Interviewer: A tyrosine sits in a strand at the very end of our target, a DUF5615 domain-containing protein from Planctomycetota. The binder is a nanobody, numbered sequentially along its chain.

Target: MTQAAIQFHLDECIPERVAHGLRRLDRECTTTHEAELRGATDLDHVEYCRKHAKVLVTRDRDFLRIADQGHEHAGIIFWTEKHPPSQLVRDIDALCFQTTLAELRNAVIYV

Starting binder: EVQLVESGGGLVQAGGSLRLSCVASGIIIRTHQIAWYRQPPGNERDWVATIVKSITLYADSVKGRFTVSRDNAKNTLYLQMNSLEPEDTATYYCWDYKLEIWGQGTLVTVSS

Co-folded model of the target and the binder:
Amino acid sequence: MTQAAIQFHLDECIPERVAHGLRRLDRECTTTHEAELRGATDLDHVEYCRKHAKVLVTRDRDFLRIADQGHEHAGIIFWTEKHPPSQLVRDIDALCFQTTLAELRNAVIYV
Amino acid sequence: EVQLVESGGGLVQAGGSLRLSCVASGIIIRTHQIAWYRQPPGNERDWVATIVKSITLYADSVKGRFTVSRDNAKNTLYLQMNSLEPEDTATYYCWDYKLEIWGQGTLVTVSS
């Protein structure tokens, strides 16, 4: 069986250059603007990601709280901002080689 | 008080192996994301490996040579380092992402 490709959704707080960097590496992603989620709640973002099987990329701690409350999700990558956006792109790319969408379900990964 | 205490460092010849330990107290290690970092002399700390849930992640420079694992009964994280190279010389640290705390570090020196 072919393993499904991991797709990403970038929260509005993630710089657009991260989306550009991911796409240069052939990683499929959407931004809040592209998904027409401007003004949407944090839970709306989580539900969008769960419905579309996308891993949410964020630096907003509210998503950590949502996960701690037991809301199901397709995976969250939490950017700690200890490193610049170019490293976030590389970390996400590297993660795709080392895990699966199934393993990421309901996982919160700090980068 | 929460502490992470690294041990197992030392001097080893290139091609050799070492197993590092990181013993946690004050937390249940299974419920945290803990990573190994290393700081080569005169350089910044670099990420090495992470374990969270069933996911293990490795830096490209150590992939295939290092293995991170966890023993929940001993509340301990391990880093098995094989095929060591001089470039692996560094002080190795544990980092807890949730609490944002470091251990004291353990020095690994790899000689040619």

How do they meet?

Designer: The binder's Gln33 and Tyr97 rest against that tyrosine, Tyr110, while its CDR2 loop covers the adjoining strand and helices. All structures and binding effects here are computational predictions, not measurements. Each design is compared with the template, the best so far.

Interviewer: Is asparagine in place of Tyr58, with lysine in place of Tyr97, an improvement or a regression?

Designer: A large predicted regression, with no reliable pose. In the template, Tyr58 in CDR2 hydrogen-bonds through its backbone to the target's Gln98, and Tyr97 in CDR3 meets Tyr110. Either substitution could be responsible.

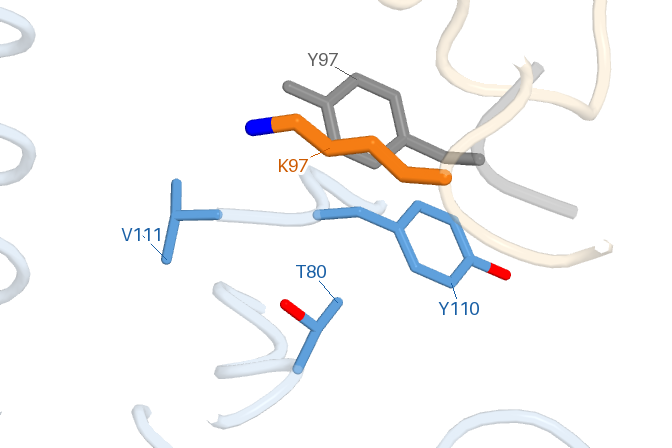
Lysine in place of Tyr97 near the target's Thr80, Tyr110 and Val111, with the old side chain gray, the new orange and target residues blue. Throughout, dashed lines are the polar contacts of just the one model drawn; the text goes by what most predictions agree on, which may be fewer bonds.

Interviewer: How do lysines in place of Ile55 and Tyr58, with tryptophan in place of Tyr97, alter the interaction?

Designer: It is predicted to be greatly diminished, leaving the placement uncertain. Ile55 in CDR2 nestles against the target's Glu103 and Leu104, where a charge may be hard to bury.

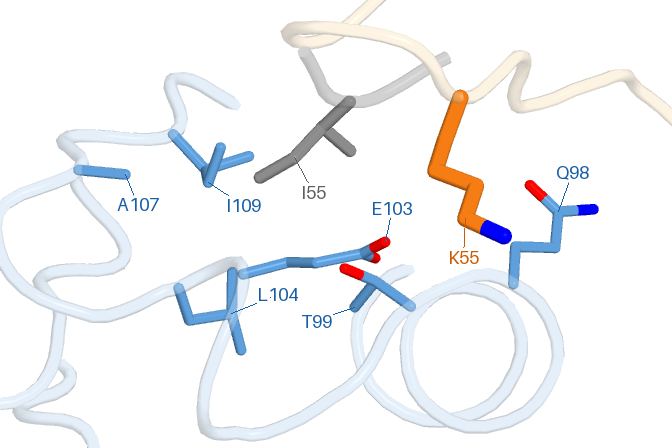
Lysine in place of Ile55 near the target's Glu103, Leu104 and Ile109.

Interviewer: Is arginine in place of Tyr58, with threonine in place of Tyr97, better, worse or the same?

Designer: Far worse in the model, which finds no convincing fit. The rings beside the target's Gln98 and Tyr110 go together, so their effects cannot be separated.

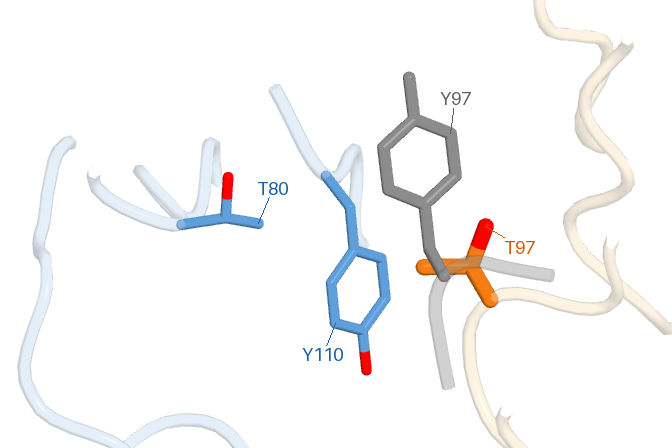
Threonine in place of Tyr97 near the target's Thr80 and Tyr110.

Interviewer: With isoleucine in place of Leu57 and arginine in place of Glu100, does the binder attach better?

Designer: No, much less well by prediction, and without a dependable pose. Leu57 in CDR2 touches the target's Leu95 and Gln98. Glu100 in CDR3 pairs with the target's Arg61, so reversing its charge may cause repulsion.

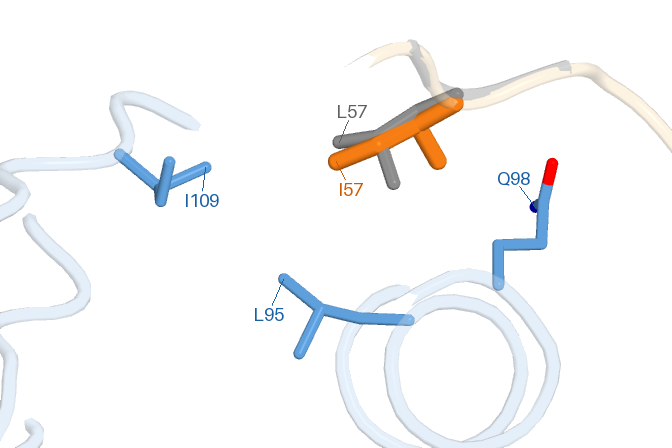
Isoleucine in place of Leu57, overlaid on the template's pose, near the target's Leu95 and Gln98.

Interviewer: How would you classify glutamine in place of Leu57, with leucine in place of Tyr97?

Designer: Strongly affinity-reducing, as computed, with no settled pose. A polar amide may suit the target's greasy Leu95 poorly, though Tyr110's partner changes too.

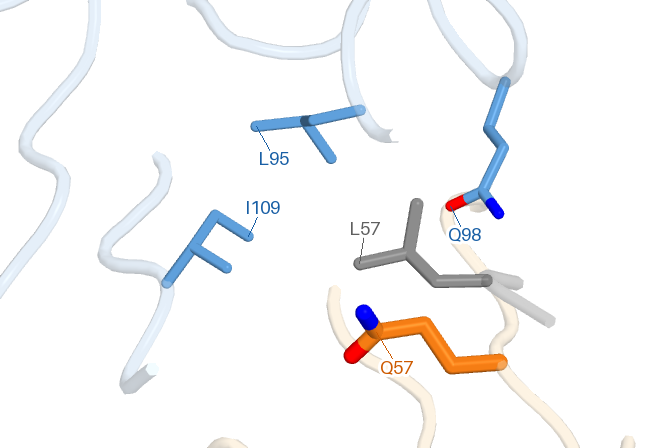
Glutamine in place of Leu57 near the target's Leu95, Gln98 and Ile109.

Interviewer: Suppose we put glutamate in place of Lys53, threonine in place of Tyr58 and isoleucine in place of Tyr97.

Designer: Binding would probably weaken sharply, and the pose is unresolved. Lys53 in CDR2 hydrogen-bonds to the backbone of the target's Arg105 and leans on Ala107. Glutamate's side chain cannot donate such a bond.

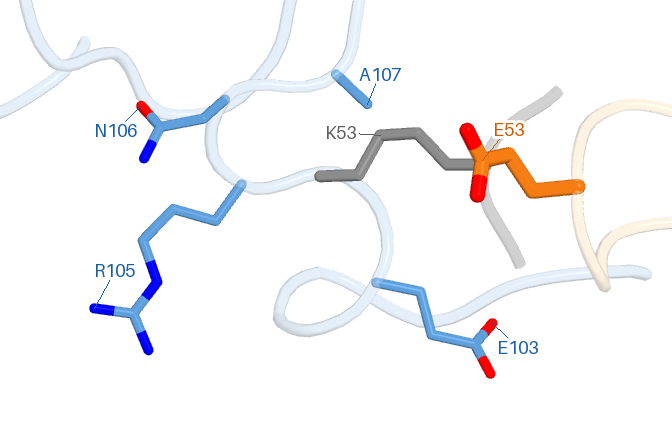
Glutamate in place of Lys53 near the target's Glu103, Arg105 and Ala107.

Interviewer: Is glycine in place of Lys53, with lysine in place of Tyr97, a step forward or back?

Designer: A long step back in the prediction, with no trustworthy pose. Glycine leaves no side chain to reach the target's Arg105 or Ala107, and lysine beside Tyr110 may contribute.

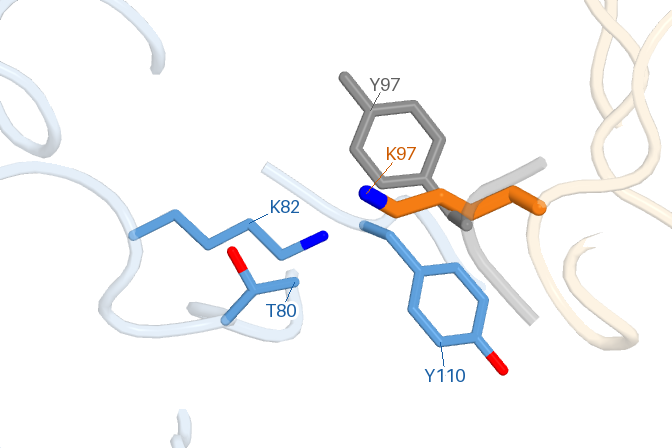
Lysine in place of Tyr97 near the target's Thr80, Lys82 and Tyr110.

Interviewer: What do phenylalanine in place of Leu57 and leucine in place of Tyr58 do to the interaction?

Designer: Its predicted strength is about unaltered, so the template stays. The binder shifts: Phe57 reaches the target's Asp91, Leu95, Ile109 and Val111, while Leu58 only grazes Gln87. Thr56 takes over the bond to the target's Gln98, but Lys53 loses its hydrogen bond and Ile55 trades Glu103 and Leu104 for Leu95. Gains and losses seem to cancel.

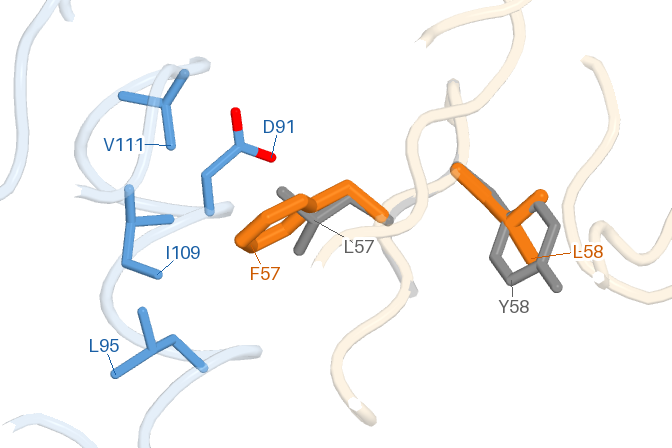
Phenylalanine in place of Leu57 and leucine in place of Tyr58, with the old binder overlaid on the new pose, near the target's Asp91, Leu95, Ile109 and Val111.

Interviewer: How does valine in place of Ile29, with tyrosine in place of Trp95, compare?

Designer: Better, by prediction, and this becomes the template. Position 29 in CDR1 has no lasting target contact either way. Tyr95 in CDR3 just brushes the target's Lys82, where tryptophan had no stable contact. That hardly explains the gain.

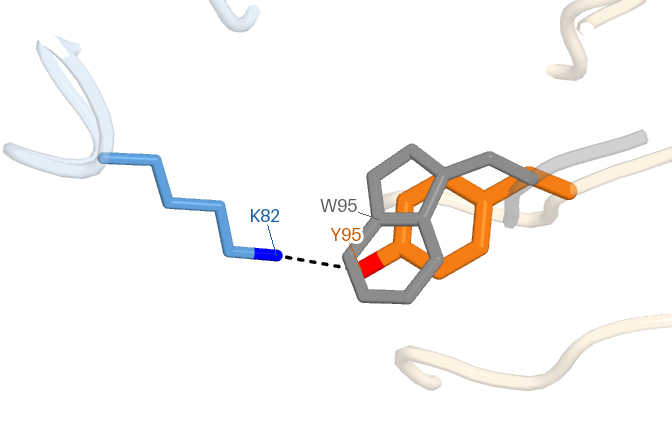
Tyrosine in place of Trp95 near the target's Lys82.

Interviewer: Does it attach better with methionine in place of Gln33 and leucine in place of Lys53?

Designer: No, modelled attachment is far poorer, with no clear pose. Gln33 in CDR1 touches the target's Ile109 and Tyr110 and hydrogen-bonds to Tyr110's backbone. Neither nonpolar replacement can supply the original side chain's hydrogen bonding.

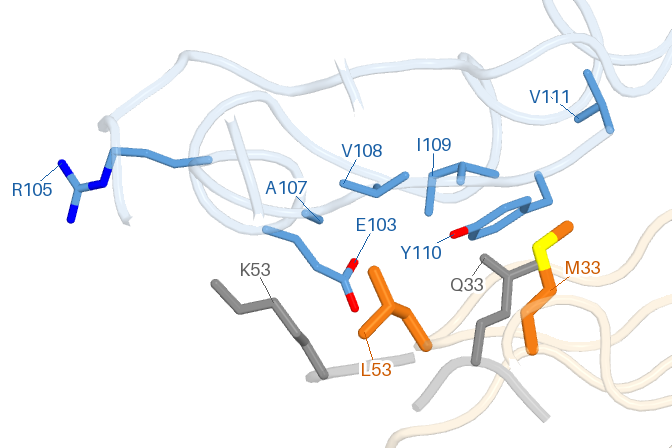
Methionine in place of Gln33 and leucine in place of Lys53 near the target's Arg105, Ala107, Ile109 and Tyr110.

Interviewer: Classify phenylalanine in place of Gln33, tyrosine in place of Ile55 and threonine in place of Tyr58.

Designer: Strongly affinity-reducing in the model, with the fit undetermined. Phenylalanine cannot copy glutamine's bond to Tyr110, and tyrosine may crowd the target's Glu103 and Leu104.

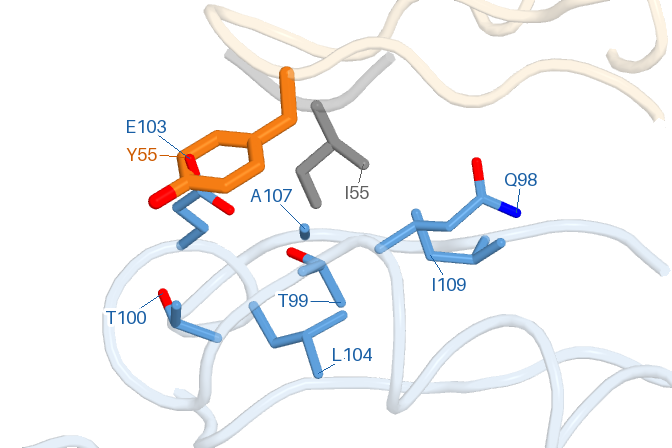
Tyrosine in place of Ile55, overlaid on the template's pose, near the target's Glu103 and Leu104.

Interviewer: What would happen with glutamate in place of Arg30 and alanine in place of Tyr97?

Designer: Binding would likely improve, making this the template. Position 30 in CDR1 forms no regular target contact, and Ala97 still touches Tyr110. The binder's Lys98 now meets Tyr110 too, and its Glu100 switches from the target's Arg61 to Lys82. A smaller residue may let CDR3 settle differently, though the CDR1 charge reversal could also matter.

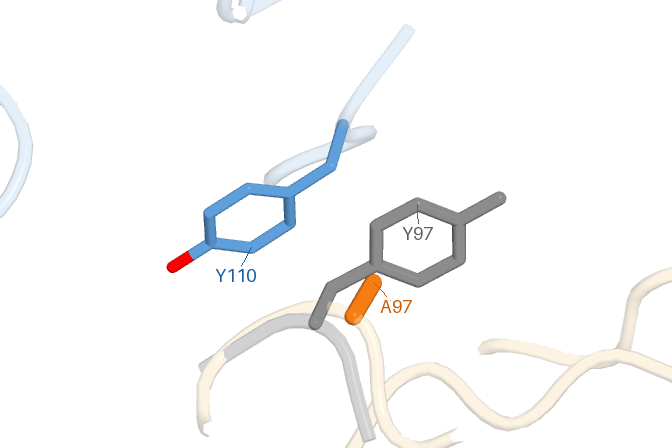
Alanine in place of Tyr97 beside the target's Tyr110.

Interviewer: Are valine in place of Tyr58, phenylalanine in place of Ala97 and glycine in place of Lys98 an improvement or a regression?

Designer: A large predicted regression. Val58 keeps the backbone bond, and Phe97 touches Tyr110. Glycine, however, loses Lys98's salt bridge to the target's Asp68 and most of its contact with Tyr110, a plausible cause.

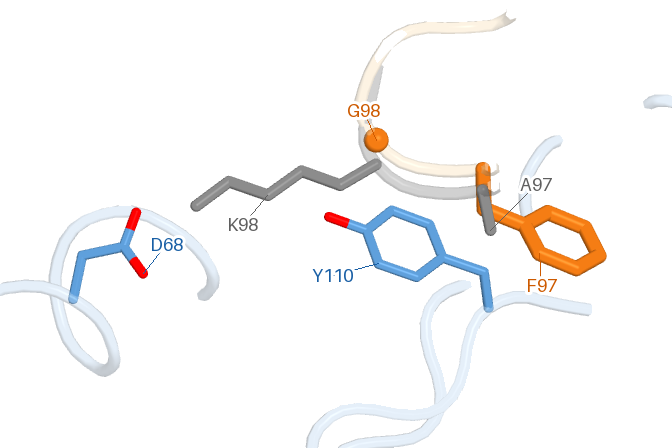
Glycine in place of Lys98 and phenylalanine in place of Ala97 near the target's Asp68 and Tyr110.

Interviewer: How do aspartate in place of Ile55, valine in place of Thr56 and glutamine in place of Tyr58 affect the interaction?

Designer: It is computed to be greatly diminished, with no credible pose. Thr56 in CDR2 only skims the target's Gln98. Aspartate seems the likelier problem, bringing negative charge toward the target's Glu103 and nonpolar Leu104.

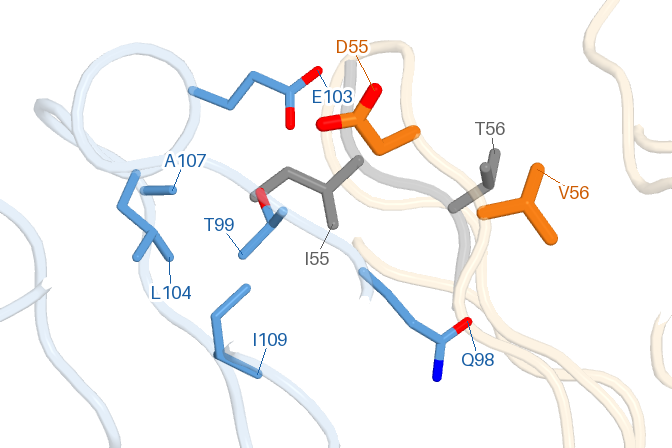
Aspartate in place of Ile55 and valine in place of Thr56, overlaid on the template's pose, near the target's Gln98, Glu103 and Leu104.

Interviewer: Is methionine in place of Gln33, with alanine in place of Ser54, better, worse or the same?

Designer: Far worse, by prediction, and the placement is unclear. Ser54 in CDR2 has little contact with the target's Glu103, so suspicion falls on losing Gln33's bond to Tyr110.

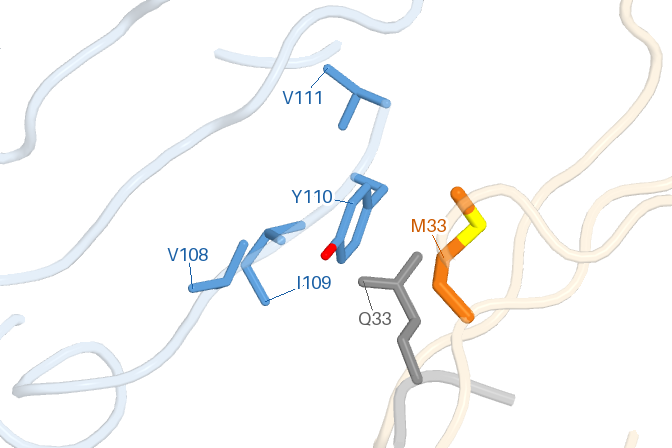
Methionine in place of Gln33 near the target's Ile109 and Tyr110.

Interviewer: Does it attach better with glutamate in place of Thr31, leucine in place of Thr56 and proline in place of Ala97?

Designer: Yes, in the model, and this becomes the template. Position 31 in CDR1 still lacks a persistent contact, Leu56 skims the target's Gln98, and Pro97 rests on Tyr110. Proline may stiffen CDR3, but the unchanged contacts leave the gain unexplained.

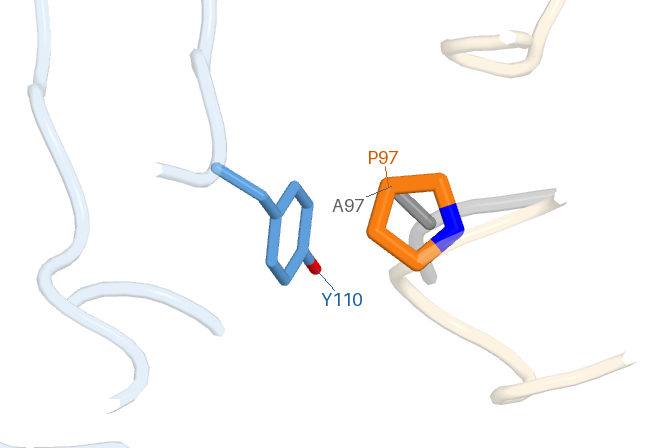
Proline in place of Ala97 beside the target's Tyr110.

Interviewer: Where would you class phenylalanine in place of Tyr58, with glutamine in place of Lys98?

Designer: As strongly affinity-reducing in the prediction. Phe58 keeps the backbone bond. The new glutamine still touches Tyr110, but the salt bridge to the target's Asp68 is gone, again suggesting that the charge matters.

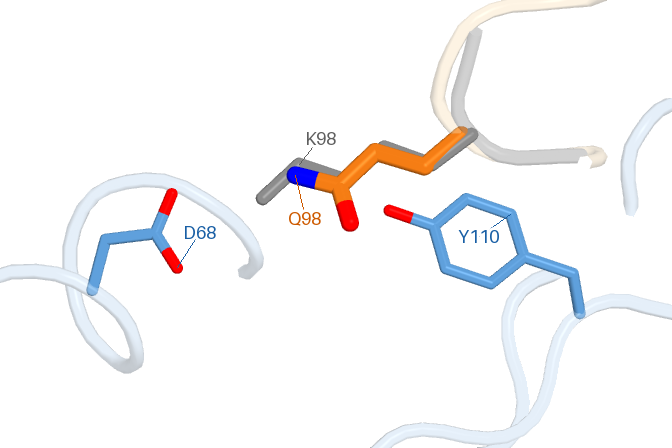
Glutamine in place of Lys98 near the target's Asp68 and Tyr110.

Interviewer: Which design is best overall?

Designer: The one carrying Val29, Glu30, Glu31, Leu56, Tyr95 and Pro97. It is predicted to bind far better than the start, with a confidently modelled interface.

Its sequence: EVQLVESGGGLVQAGGSLRLSCVASGIIVEEHQIAWYRQPPGNERDWVATIVKSILLYADSVKGRFTVSRDNAKNTLYLQMNSLEPEDTATYYCYDPKLEIWGQGTLVTVSS

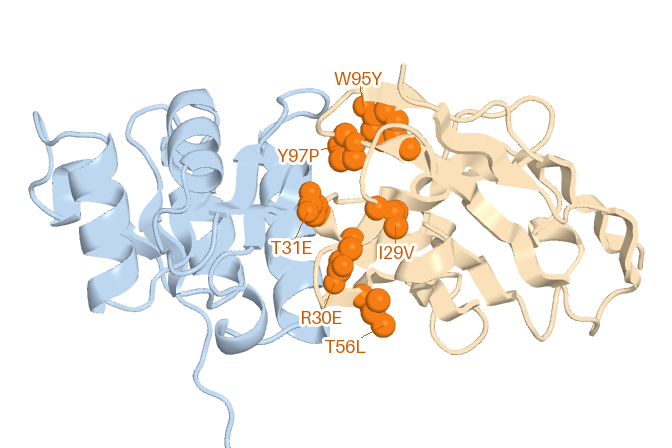
The final complex, with the target pale blue, the binder pale orange and the side chains that differ from the start as orange spheres.

Interviewer: What does this target want from a binder?

Designer: The predictions favor hydrogen-bonding side chains, Gln33 and Lys53, facing the target's backbone at Tyr110 and Arg105. They favor nonpolar Val52, Ile55 and Leu57 against the target's Ile109, Leu104 and Gln98, with Tyr58's backbone bonding to that glutamine and framework Lys63 resting on it. In CDR3, they favor compact alanine or proline at 97 beside Tyr110, and Lys98 and Glu100 pairing with the target's Asp68 and Lys82.

Since the substitutions come in groups, individual roles remain inferences. Still, the predictions argue against nonpolar residues at 33, charge or bulk at 55, and giving up the lysine at 53 or 98.